# Mutational analysis of an antibody Fv designed against a core-binding domain protein

The target is a bacterial core-binding (CB) domain-containing protein.

Target sequence: MNERTLKEYHLEWEDFNIYAKHILNKNIKEIEEEDIILYSEVLELMGFSKRSIRTKLTRIRNIMKEQRS

Starting Fv, with heavy (H:) and light (L:) chains each numbered sequentially: VH: EVQLLESGPGLVKPSQTLSLTCTVSGGSITGHKEAWSWIRQHPGKGLEWIGFITYSRSTKYNPSLKSRVAMSVDTSKNQFSLTLSSVTAADTAVYYCARNELLLLRIDIWGQGTLVTVSS VL: DIQMTQSPSSLSASVGDRVTIACRASQSVFSVLNWYQQKPGKAPKLLIYAASNLQSGVPSRFSGSGSGTDFTLTISSVRPEDFATYFCQQANFSPPTFGQGTKVDIK

Structure prediction before any mutation:
């Protein structure tokens, strides 16, 4: 994995954490699937493709599963 | 330090097209987390969101205006633009361009505004 | 469209007073509610985002609270520069919509 891809991954996770804190008023352990769907609407507003959004949400879901297990 | 400035004619005749351009300085319009918005303020009626455009040219328009509104972006000039067709006196307002910060769903930077009067 | 109703439409306050402004949404907007200040002849300025978060550079005498349909902007001790019109704005639903404004005048 090159440094640019790793940097993008960390920035994407950071953005979700900012969204969760300020918009959802939730810590990561409280996030539900409905919250992730709301975040997908924000990504649509940003103009990301459906494929890109799916990839971003999969990364978020995987991190959250790891932290909750 | 990011600043927005509206430009365009202050007087437009009924049935004509209103055209405005917003010039962005102190920053680039090429970020994914921003949308470039138009909002208007009617005398005595308050604020109305017109719509926004992203630098990748994705648009969202207020359904009340959608049939008459078009927006564009010129990344080489760091500008975005509004057209509103078939204007009437009801379109007289101060028009603002603005930055819509999308991650937190807020309008965090506004232009100074420009009055557009629709009159015969 | 989500209707945003502010109360009161206007109020008079003396310097040092605590001022509260209410905003009610016609349906829940969760916490996606912003507050703006507008002085005559000027553009609106963002004060509070996501119901309760203070925008950078905004004095701490401003605060916001509420969720769902009922929201409040509070100025804990009004200063001369705070005499302005205040707008709430929901940004959860498209189109985002604004309240009609609350004018705060000097008594």
């Amino acid at each position: 994995m090159n440094e640019r891809t790793l940097k993008e991954y960390h920035l994407e996770w950071e953005d979700f954490n900012i969204y969760a804190k300020h918009i959802l008023n939730k810590n990561i352990k409280e996030i539900e699937e409905e919250d992730i769907i709301l975040y997908s609407e924000v990504l649509e507003l940003m103009g990301f493709s459906k494929r890109s959004i799916r990839t971003k949400l999969t990364r978020i879901r995987n991190i959250m599963k790891e932290q909750r297990s | 330090e990011v600043q927005l400035l509206e430009s365009g004619p202050g007087l437009v005749k009924p049935s004509q097209t209103l055209s405005l351009t917003c010039t962005v300085s102190g920053g680039s319009i090429t970020g994914h987390k921003e949308a470039w918005s138009w909002i208007r303020q009617h005398p005595g009626k308050g604020l109305e969101w017109i719509g926004f455009i992203t630098y990748s040219r994705s648009t969202k328009y207020n359904p009340s205006l959608k049939s008459r509104v078009a927006m564009s972006v010129d990344t080489s000039k760091n500008q975005f633009s509004l057209t509103l067709s078939s204007v009437t006196a009801a379109d007289t307002a101060v028009y603002y361009c603005a930055r819509n910060e999308l991650l937190l769903l807020r309008i965090d930077i506004w232009g100074q505004g420009t009055l557009v009067t629709v009159s015969s | 469209d989500i209707q945003m109703t502010q109360s009161p439409s206007s109020l008079s306050a003396s310097v040092g007073d605590r001022v509260t402004i209410a905003c009610r949404a016609s349906q829940s907007v969760f916490s996606v509610l912003n507050w703006y200040q507008q002085k005559p002849g000027k553009a609106p300025k963002l004060l509070i985002y996501a119901a309760s978060n203070l925008q950078s550079g905004v004095p701490s005498r401003f605060s916001g609270s509420g969720s769902g349909t009922d929201f409040t902007l509070t100025i804990s001790s009004v200063r001369p520069e705070d005499f302005a019109t205040y707008f709430c704005q929901q940004a959860n639903f498209s189109p985002p919509t604004f309240g009609q404004g609350t004018k705060v005048d000097i008594k």

All structures and binding effects described here are computed, not measured.

## 1. Positions H:33 and H:58

Mutating K to M at position H:33 and S to I at position H:58 greatly reduces predicted binding. In the starting design, H:K33 lies against target D15 and M46 and forms a salt bridge with D15, while H:S58 only grazes target G47. The variant cannot be placed reliably. Loss of the charge pair is a plausible cause, although neither mutation is tested alone.

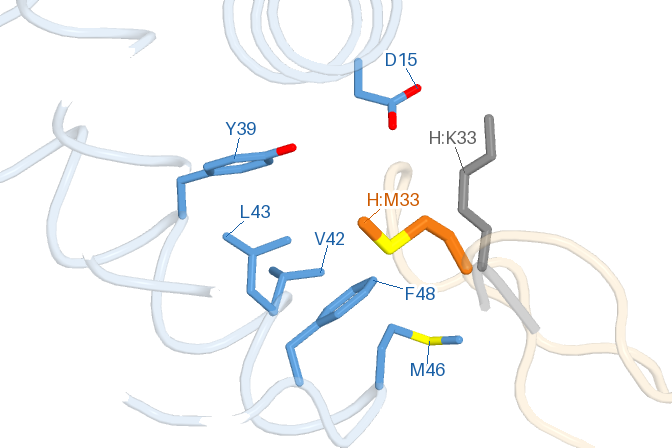
K to M at position H:33 near target D15, M46 and F48, with the old side chain gray, the new one orange and target residues blue. Only one of the repeated predictions is pictured each time, with dashes for its possible hydrogen bonds; a bond that most other predictions lack is treated as absent in the text.

## 2. Positions H:58 and H:103

With S to T at position H:58 and L to R at position H:103, the variant is far inferior by the score. H:L103, in CDR-H3, originally nestles against target D15, I18 and M46. No dependable complex emerges, but arginine probably suits this largely nonpolar site poorly despite the nearby aspartate.

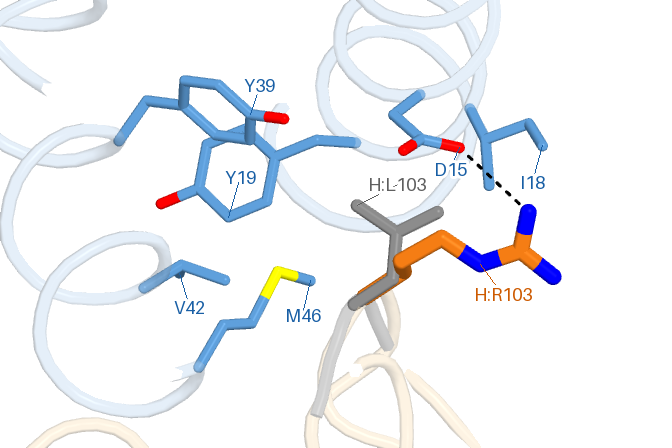
L to R at position H:103, with target D15, I18 and M46.

## 3. Positions H:32 and L:31

Predicted binding is reduced by H to R at position H:32 together with S to N at position L:31. The arginine keeps histidine's contact with target F48 and adds a hydrogen bond to the target M46 backbone. L:N31 brushes target I23 and N25, where serine had no steady partner. However, H:K33 loses its packing against target D15, which may offset these gains.

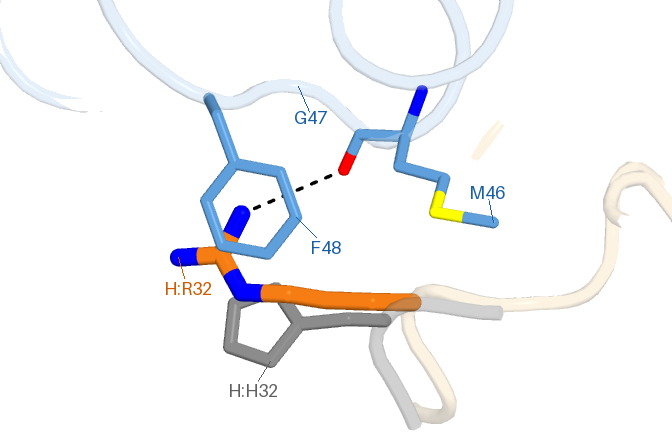
H to R at position H:32, beside target M46, G47 and F48.

## 4. Positions H:52 and L:50

Combining F to G at position H:52 with A to M at position L:50 sharply reduces predicted binding. H:F52 originally rests on target L45, and L:A50 just reaches target H22 and I23. The variant's placement is uncertain. Glycine removes an aromatic surface and methionine may crowd the target helix, so either could be responsible.

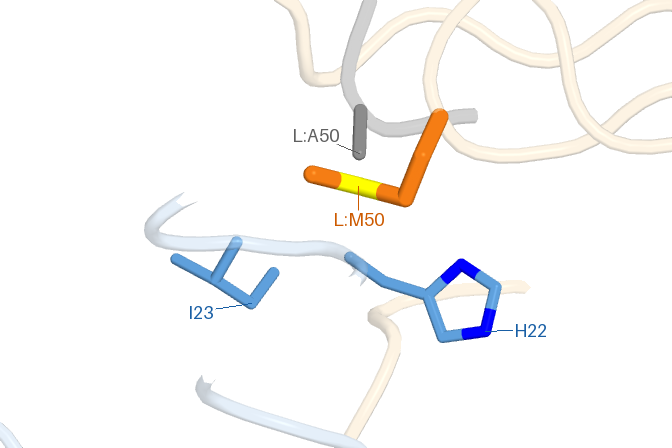
A to M at position L:50, with target H22 and I23.

## 5. Position L:31

The single mutation S to D at position L:31 is inferior by the score. Serine has no persistent contact and aspartate merely skims target I23, while L:N53 stops packing against target H22. A carboxylate beside a nonpolar residue probably pays a desolvation cost without gaining a partner.

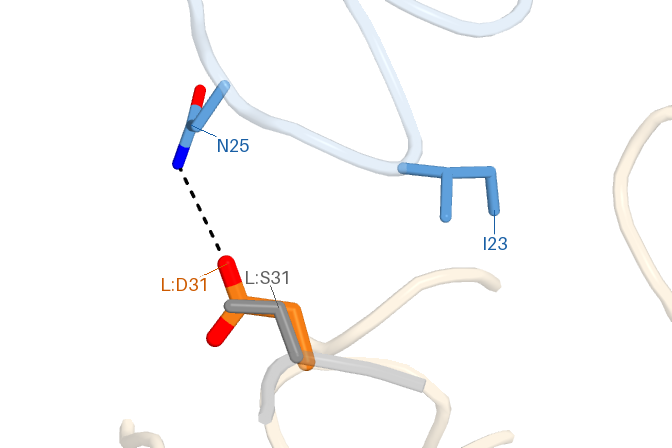
S to D at position L:31, near target I23 and N25.

## 6. Positions H:32 and H:102

Predicted binding is much reduced when H to V at position H:32 accompanies L to Y at position H:102. Beforehand, H:H32 meets target F48, and H:L102 covers target L45 and M46. Tyrosine may be too bulky and valine too short, but the variant yields no trustworthy structure in which to check this.

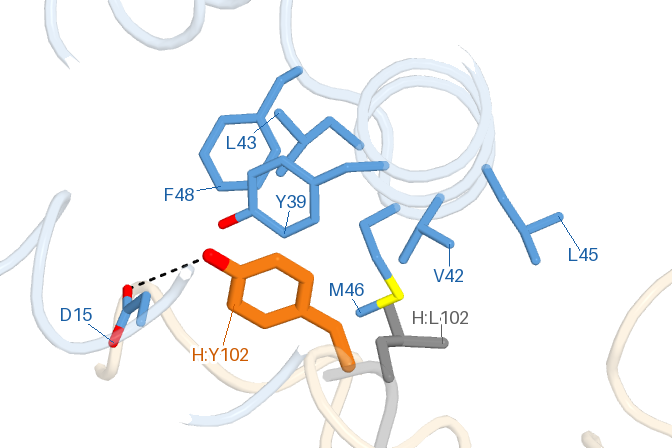
L to Y at position H:102, among target V42, L45 and M46.

## 7. Positions H:52 and H:105

F to Y at position H:52 with L to G at position H:105 reduces predicted binding. Tyrosine preserves the contact with target L45, whereas glycine gives up leucine's faint contact with target V42 and L45.

Elsewhere, H:H32 gains a hydrogen bond to the target M46 backbone, H:L103 reaches target Y19, and L:F30 reaches target N25. In exchange, H:K33, H:L104 and L:Y49 lose packing against target D15, I23 and H22, respectively. A more flexible CDR-H3 could account for this rearrangement.

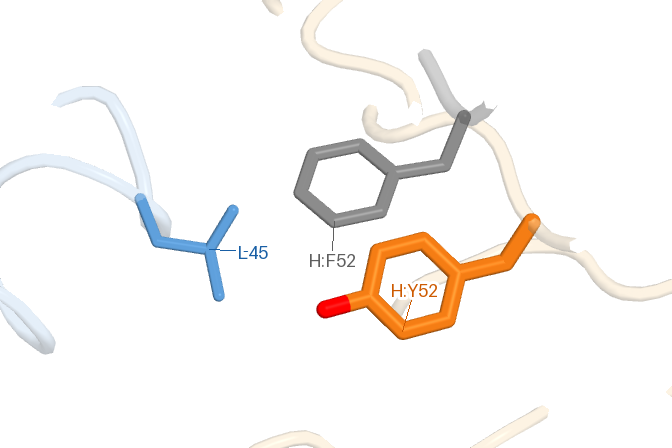
F to Y at position H:52, with target L45.

## 8. Positions H:52 and H:54

Pairing F to Y at position H:52 with T to H at position H:54 leaves predicted binding essentially unchanged. Threonine only grazed target L45 and M46, whereas H:H54 lies against M46 and hydrogen-bonds to its backbone, to which H:H32 also bonds. Meanwhile, H:Y52 makes little contact with target L45, and H:K33 loses packing against target D15. Gains and losses appear to cancel, and neither mutation is kept.

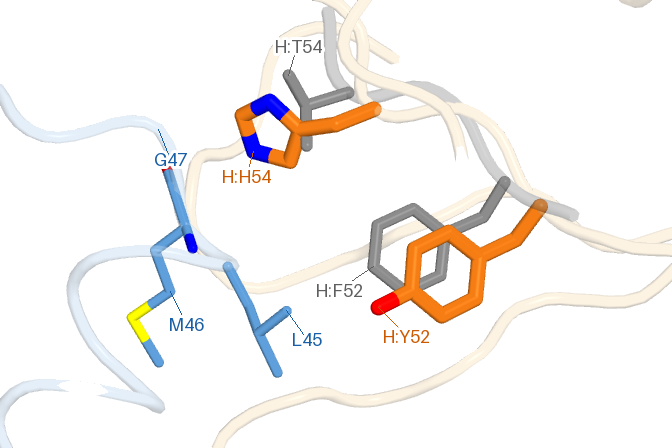
T to H at position H:54 and F to Y at position H:52, with target L45, M46 and G47.

## 9. Positions H:103 and H:104

The variant carrying L to N at position H:103 and L to F at position H:104 is far inferior by the score. Together, the two leucines cover target D15, I18, H22, I23 and M46. No reliable binding mode is found for their replacements. Asparagine's polarity or phenylalanine's bulk may spoil the fit.

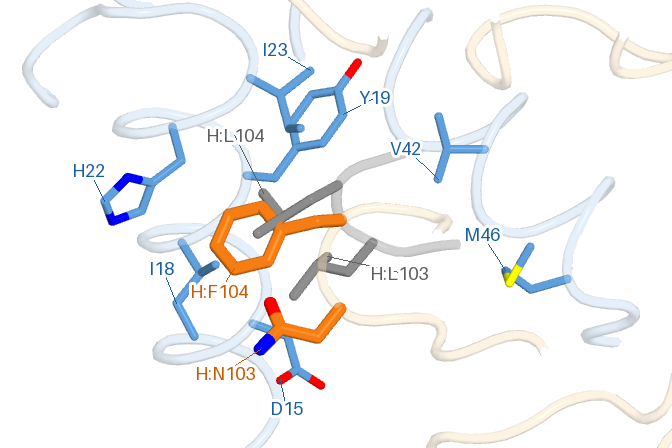
L to N at position H:103 and L to F at position H:104, with target I18, H22, I23 and M46.

## 10. Positions H:103 and H:104

L to A at position H:103 with L to I at position H:104 strongly reduces predicted binding. Again, no convincing arrangement replaces the leucine contacts around target I18. Both new residues are nonpolar, which suggests that size and shape also matter: alanine is shorter, and isoleucine branches closer to the backbone.

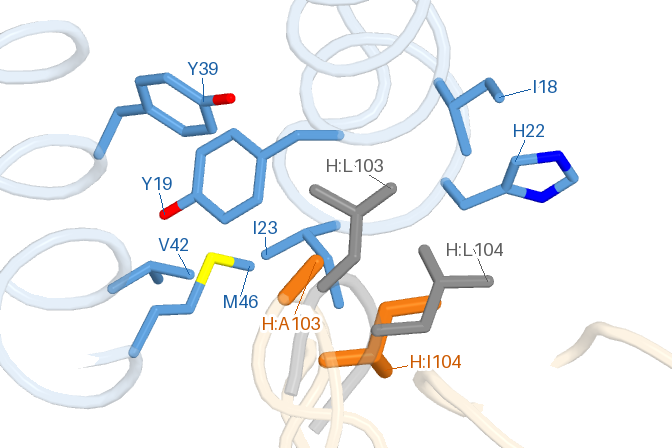
L to A at position H:103 and L to I at position H:104, overlaid on the earlier design's pose near target I18, H22, I23 and M46.

## 11. Position H:56

Predicted binding is about unchanged by S to V at position H:56. Both residues only brush target M46 and G47, consistent with a peripheral site. L:N53 loses packing against target H22 at little apparent cost. The starting design remains the running best.

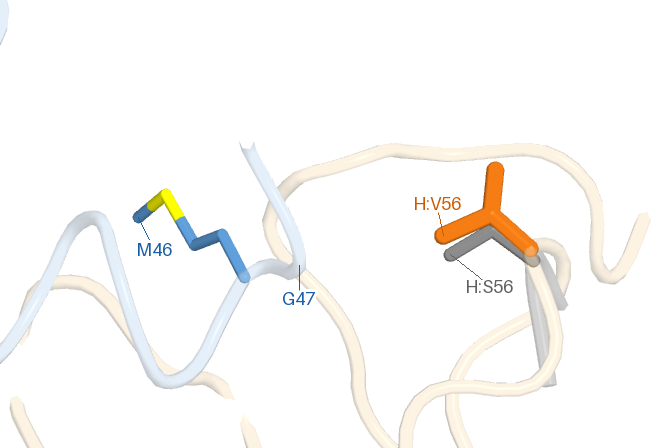
S to V at position H:56, beside target M46 and G47.

## 12. Position H:54

T to N at position H:54 improves predicted binding, and this variant becomes the running best. In place of threonine's marginal contact with target L45 and M46, asparagine hydrogen-bonds to the L45 backbone. H:H32 also gains a bond to the target M46 backbone.

The longer amide side chain seems to reach a main-chain partner that threonine cannot. The benefit survives the loss of H:K33 packing against target D15 and of L:N53 packing against target H22.

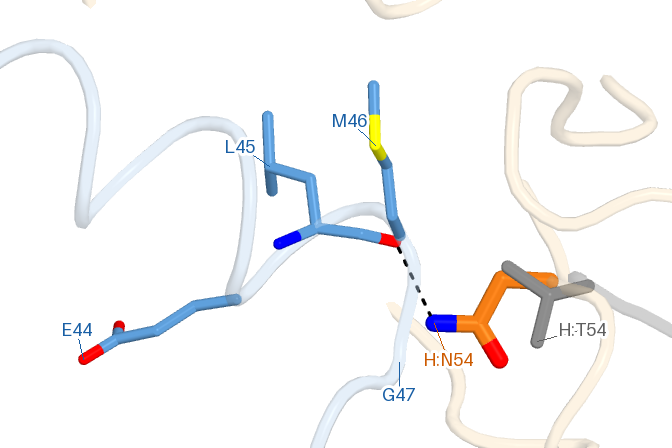
T to N at position H:54, with target E44, L45, M46 and G47.

## 13. Positions H:54 and H:103

Against the new running best, N to V at position H:54 with L to Y at position H:103 is far inferior by the score. Valine's side chain cannot hydrogen-bond to the target L45 backbone, and tyrosine may overfill leucine's site among target D15, I18 and M46. Both explanations are tentative because the complex is poorly defined.

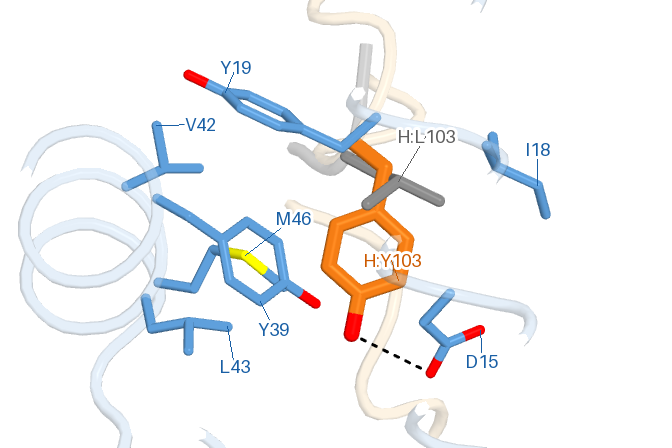
L to Y at position H:103, among target D15, I18, Y19 and M46.

## 14. Position L:49

Y to M at position L:49 greatly reduces predicted binding. This framework position still contacts target H22, but hydrogen bonds disappear between L:N53 and target H22 and between H:H32 and the target M46 backbone. A flat, rigid ring may hold the target in an orientation that flexible methionine does not.

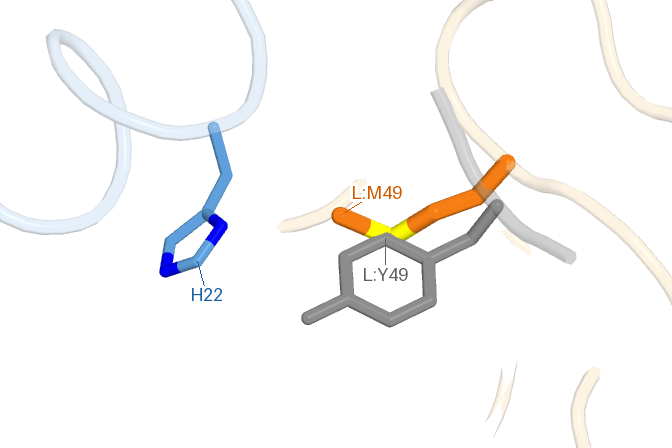
Y to M at position L:49, with target H22.

## 15. Positions H:32 and H:60

With H to F at position H:32 and K to I at position H:60, predicted binding is effectively unchanged. Phenylalanine retains the contact with target F48 and exchanges the hydrogen bond to target M46 for packing against it. Isoleucine scarcely reaches target L45, on which lysine rested. The added nonpolar contact may balance these losses, and neither mutation is carried forward.

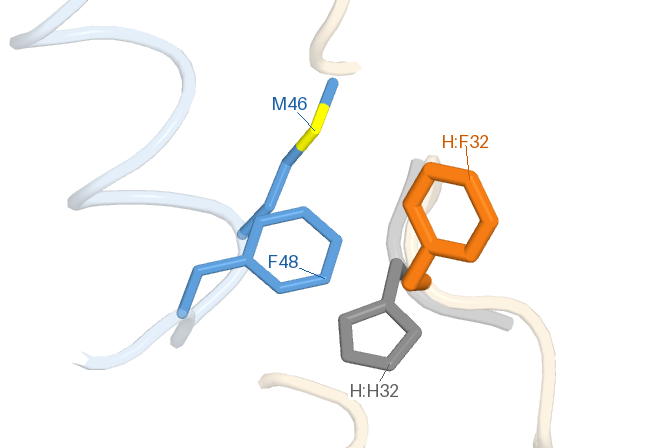
H to F at position H:32, near target M46 and F48.

## 16. Positions L:31 and L:49

S to T at position L:31 with Y to F at position L:49 is superior by the score, and both mutations join H:N54 in the running best. Where serine now only grazed target I23, threonine hydrogen-bonds to its backbone. Phenylalanine keeps a ring against target H22, suggesting that the tyrosine hydroxyl is dispensable.

L:F30 also settles against target I23 and L24, and H:K33 recovers its packing against target D15. The improvement cannot be assigned to either mutation alone.

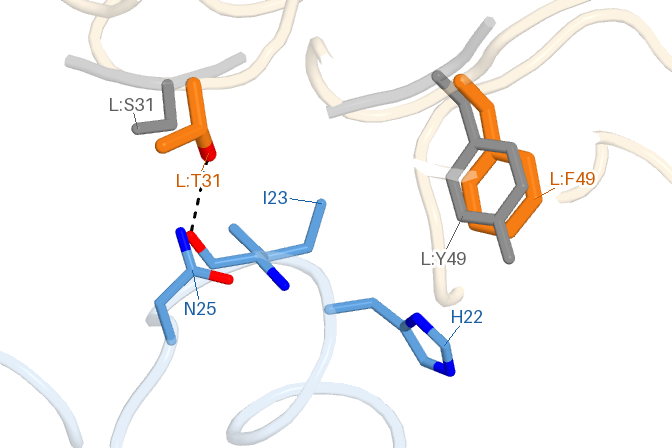
S to T at position L:31 and Y to F at position L:49, with target H22, I23 and N25.

## 17. Positions H:32 and H:54

H to R at position H:32 with N to P at position H:54 sharply reduces predicted binding. Arginine preserves histidine's contacts with target M46 and F48, while proline replaces the hydrogen bond to target L45 with packing.

H:Y55 now meets target M46, and H:S56 hydrogen-bonds to the target L45 backbone. However, H:K33, H:K60 and L:F30 lose packing against target D15, L45 and I23, respectively. Proline may reshape CDR-H2 at the expense of the wider interface, though arginine could also contribute.

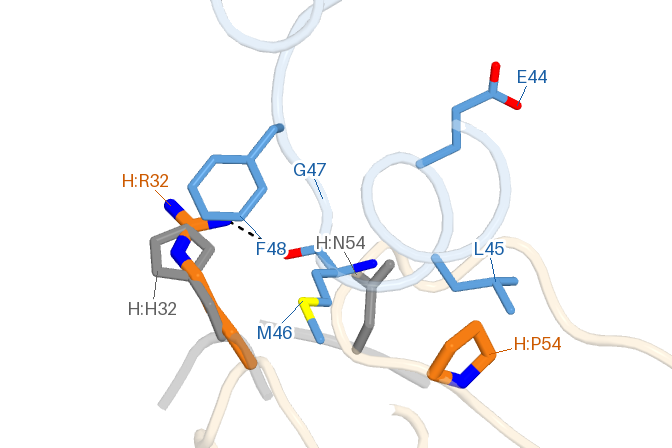
H to R at position H:32 and N to P at position H:54, with target L45, M46 and F48.

## The final design and the target's preferences

The overall best is variant 16, which is far superior to the starting design by the score and has a confidently predicted interface. It carries T to N at position H:54, S to T at position L:31 and Y to F at position L:49.

Final sequence: VH: EVQLLESGPGLVKPSQTLSLTCTVSGGSITGHKEAWSWIRQHPGKGLEWIGFINYSRSTKYNPSLKSRVAMSVDTSKNQFSLTLSSVTAADTAVYYCARNELLLLRIDIWGQGTLVTVSS VL: DIQMTQSPSSLSASVGDRVTIACRASQSVFTVLNWYQQKPGKAPKLLIFAASNLQSGVPSRFSGSGSGTDFTLTISSVRPEDFATYFCQQANFSPPTFGQGTKVDIK

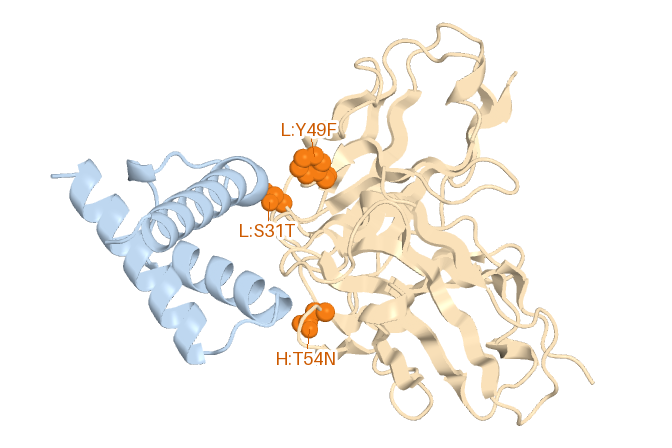
The final complex, with the target pale blue, the binder pale orange and side chains that differ from the start as orange spheres.

The predictions favor a nonpolar center, with leucines at H:102, H:103 and H:104 covering target I18, H22, I23, L45 and M46. Beside it, they favor a positive H:K33 paired with target D15 and an aromatic ring at L:49 against target H22. Around the edge, they favor neutral polar side chains that reach the target backbone: H:N54 to L45, H:H32 to M46 and L:T31 to I23. H:K60 and L:F30 supply further packing, while H:56 tolerates serine or valine.

The predictions argue against replacing the central leucines or H:K33, although that evidence comes entirely from double mutations. The same caution applies to arginine at H:32, glycine at H:52 or H:105, and valine or proline at H:54. The clearest choices to avoid are aspartate at L:31 and methionine at L:49, each of which reduces predicted binding on its own.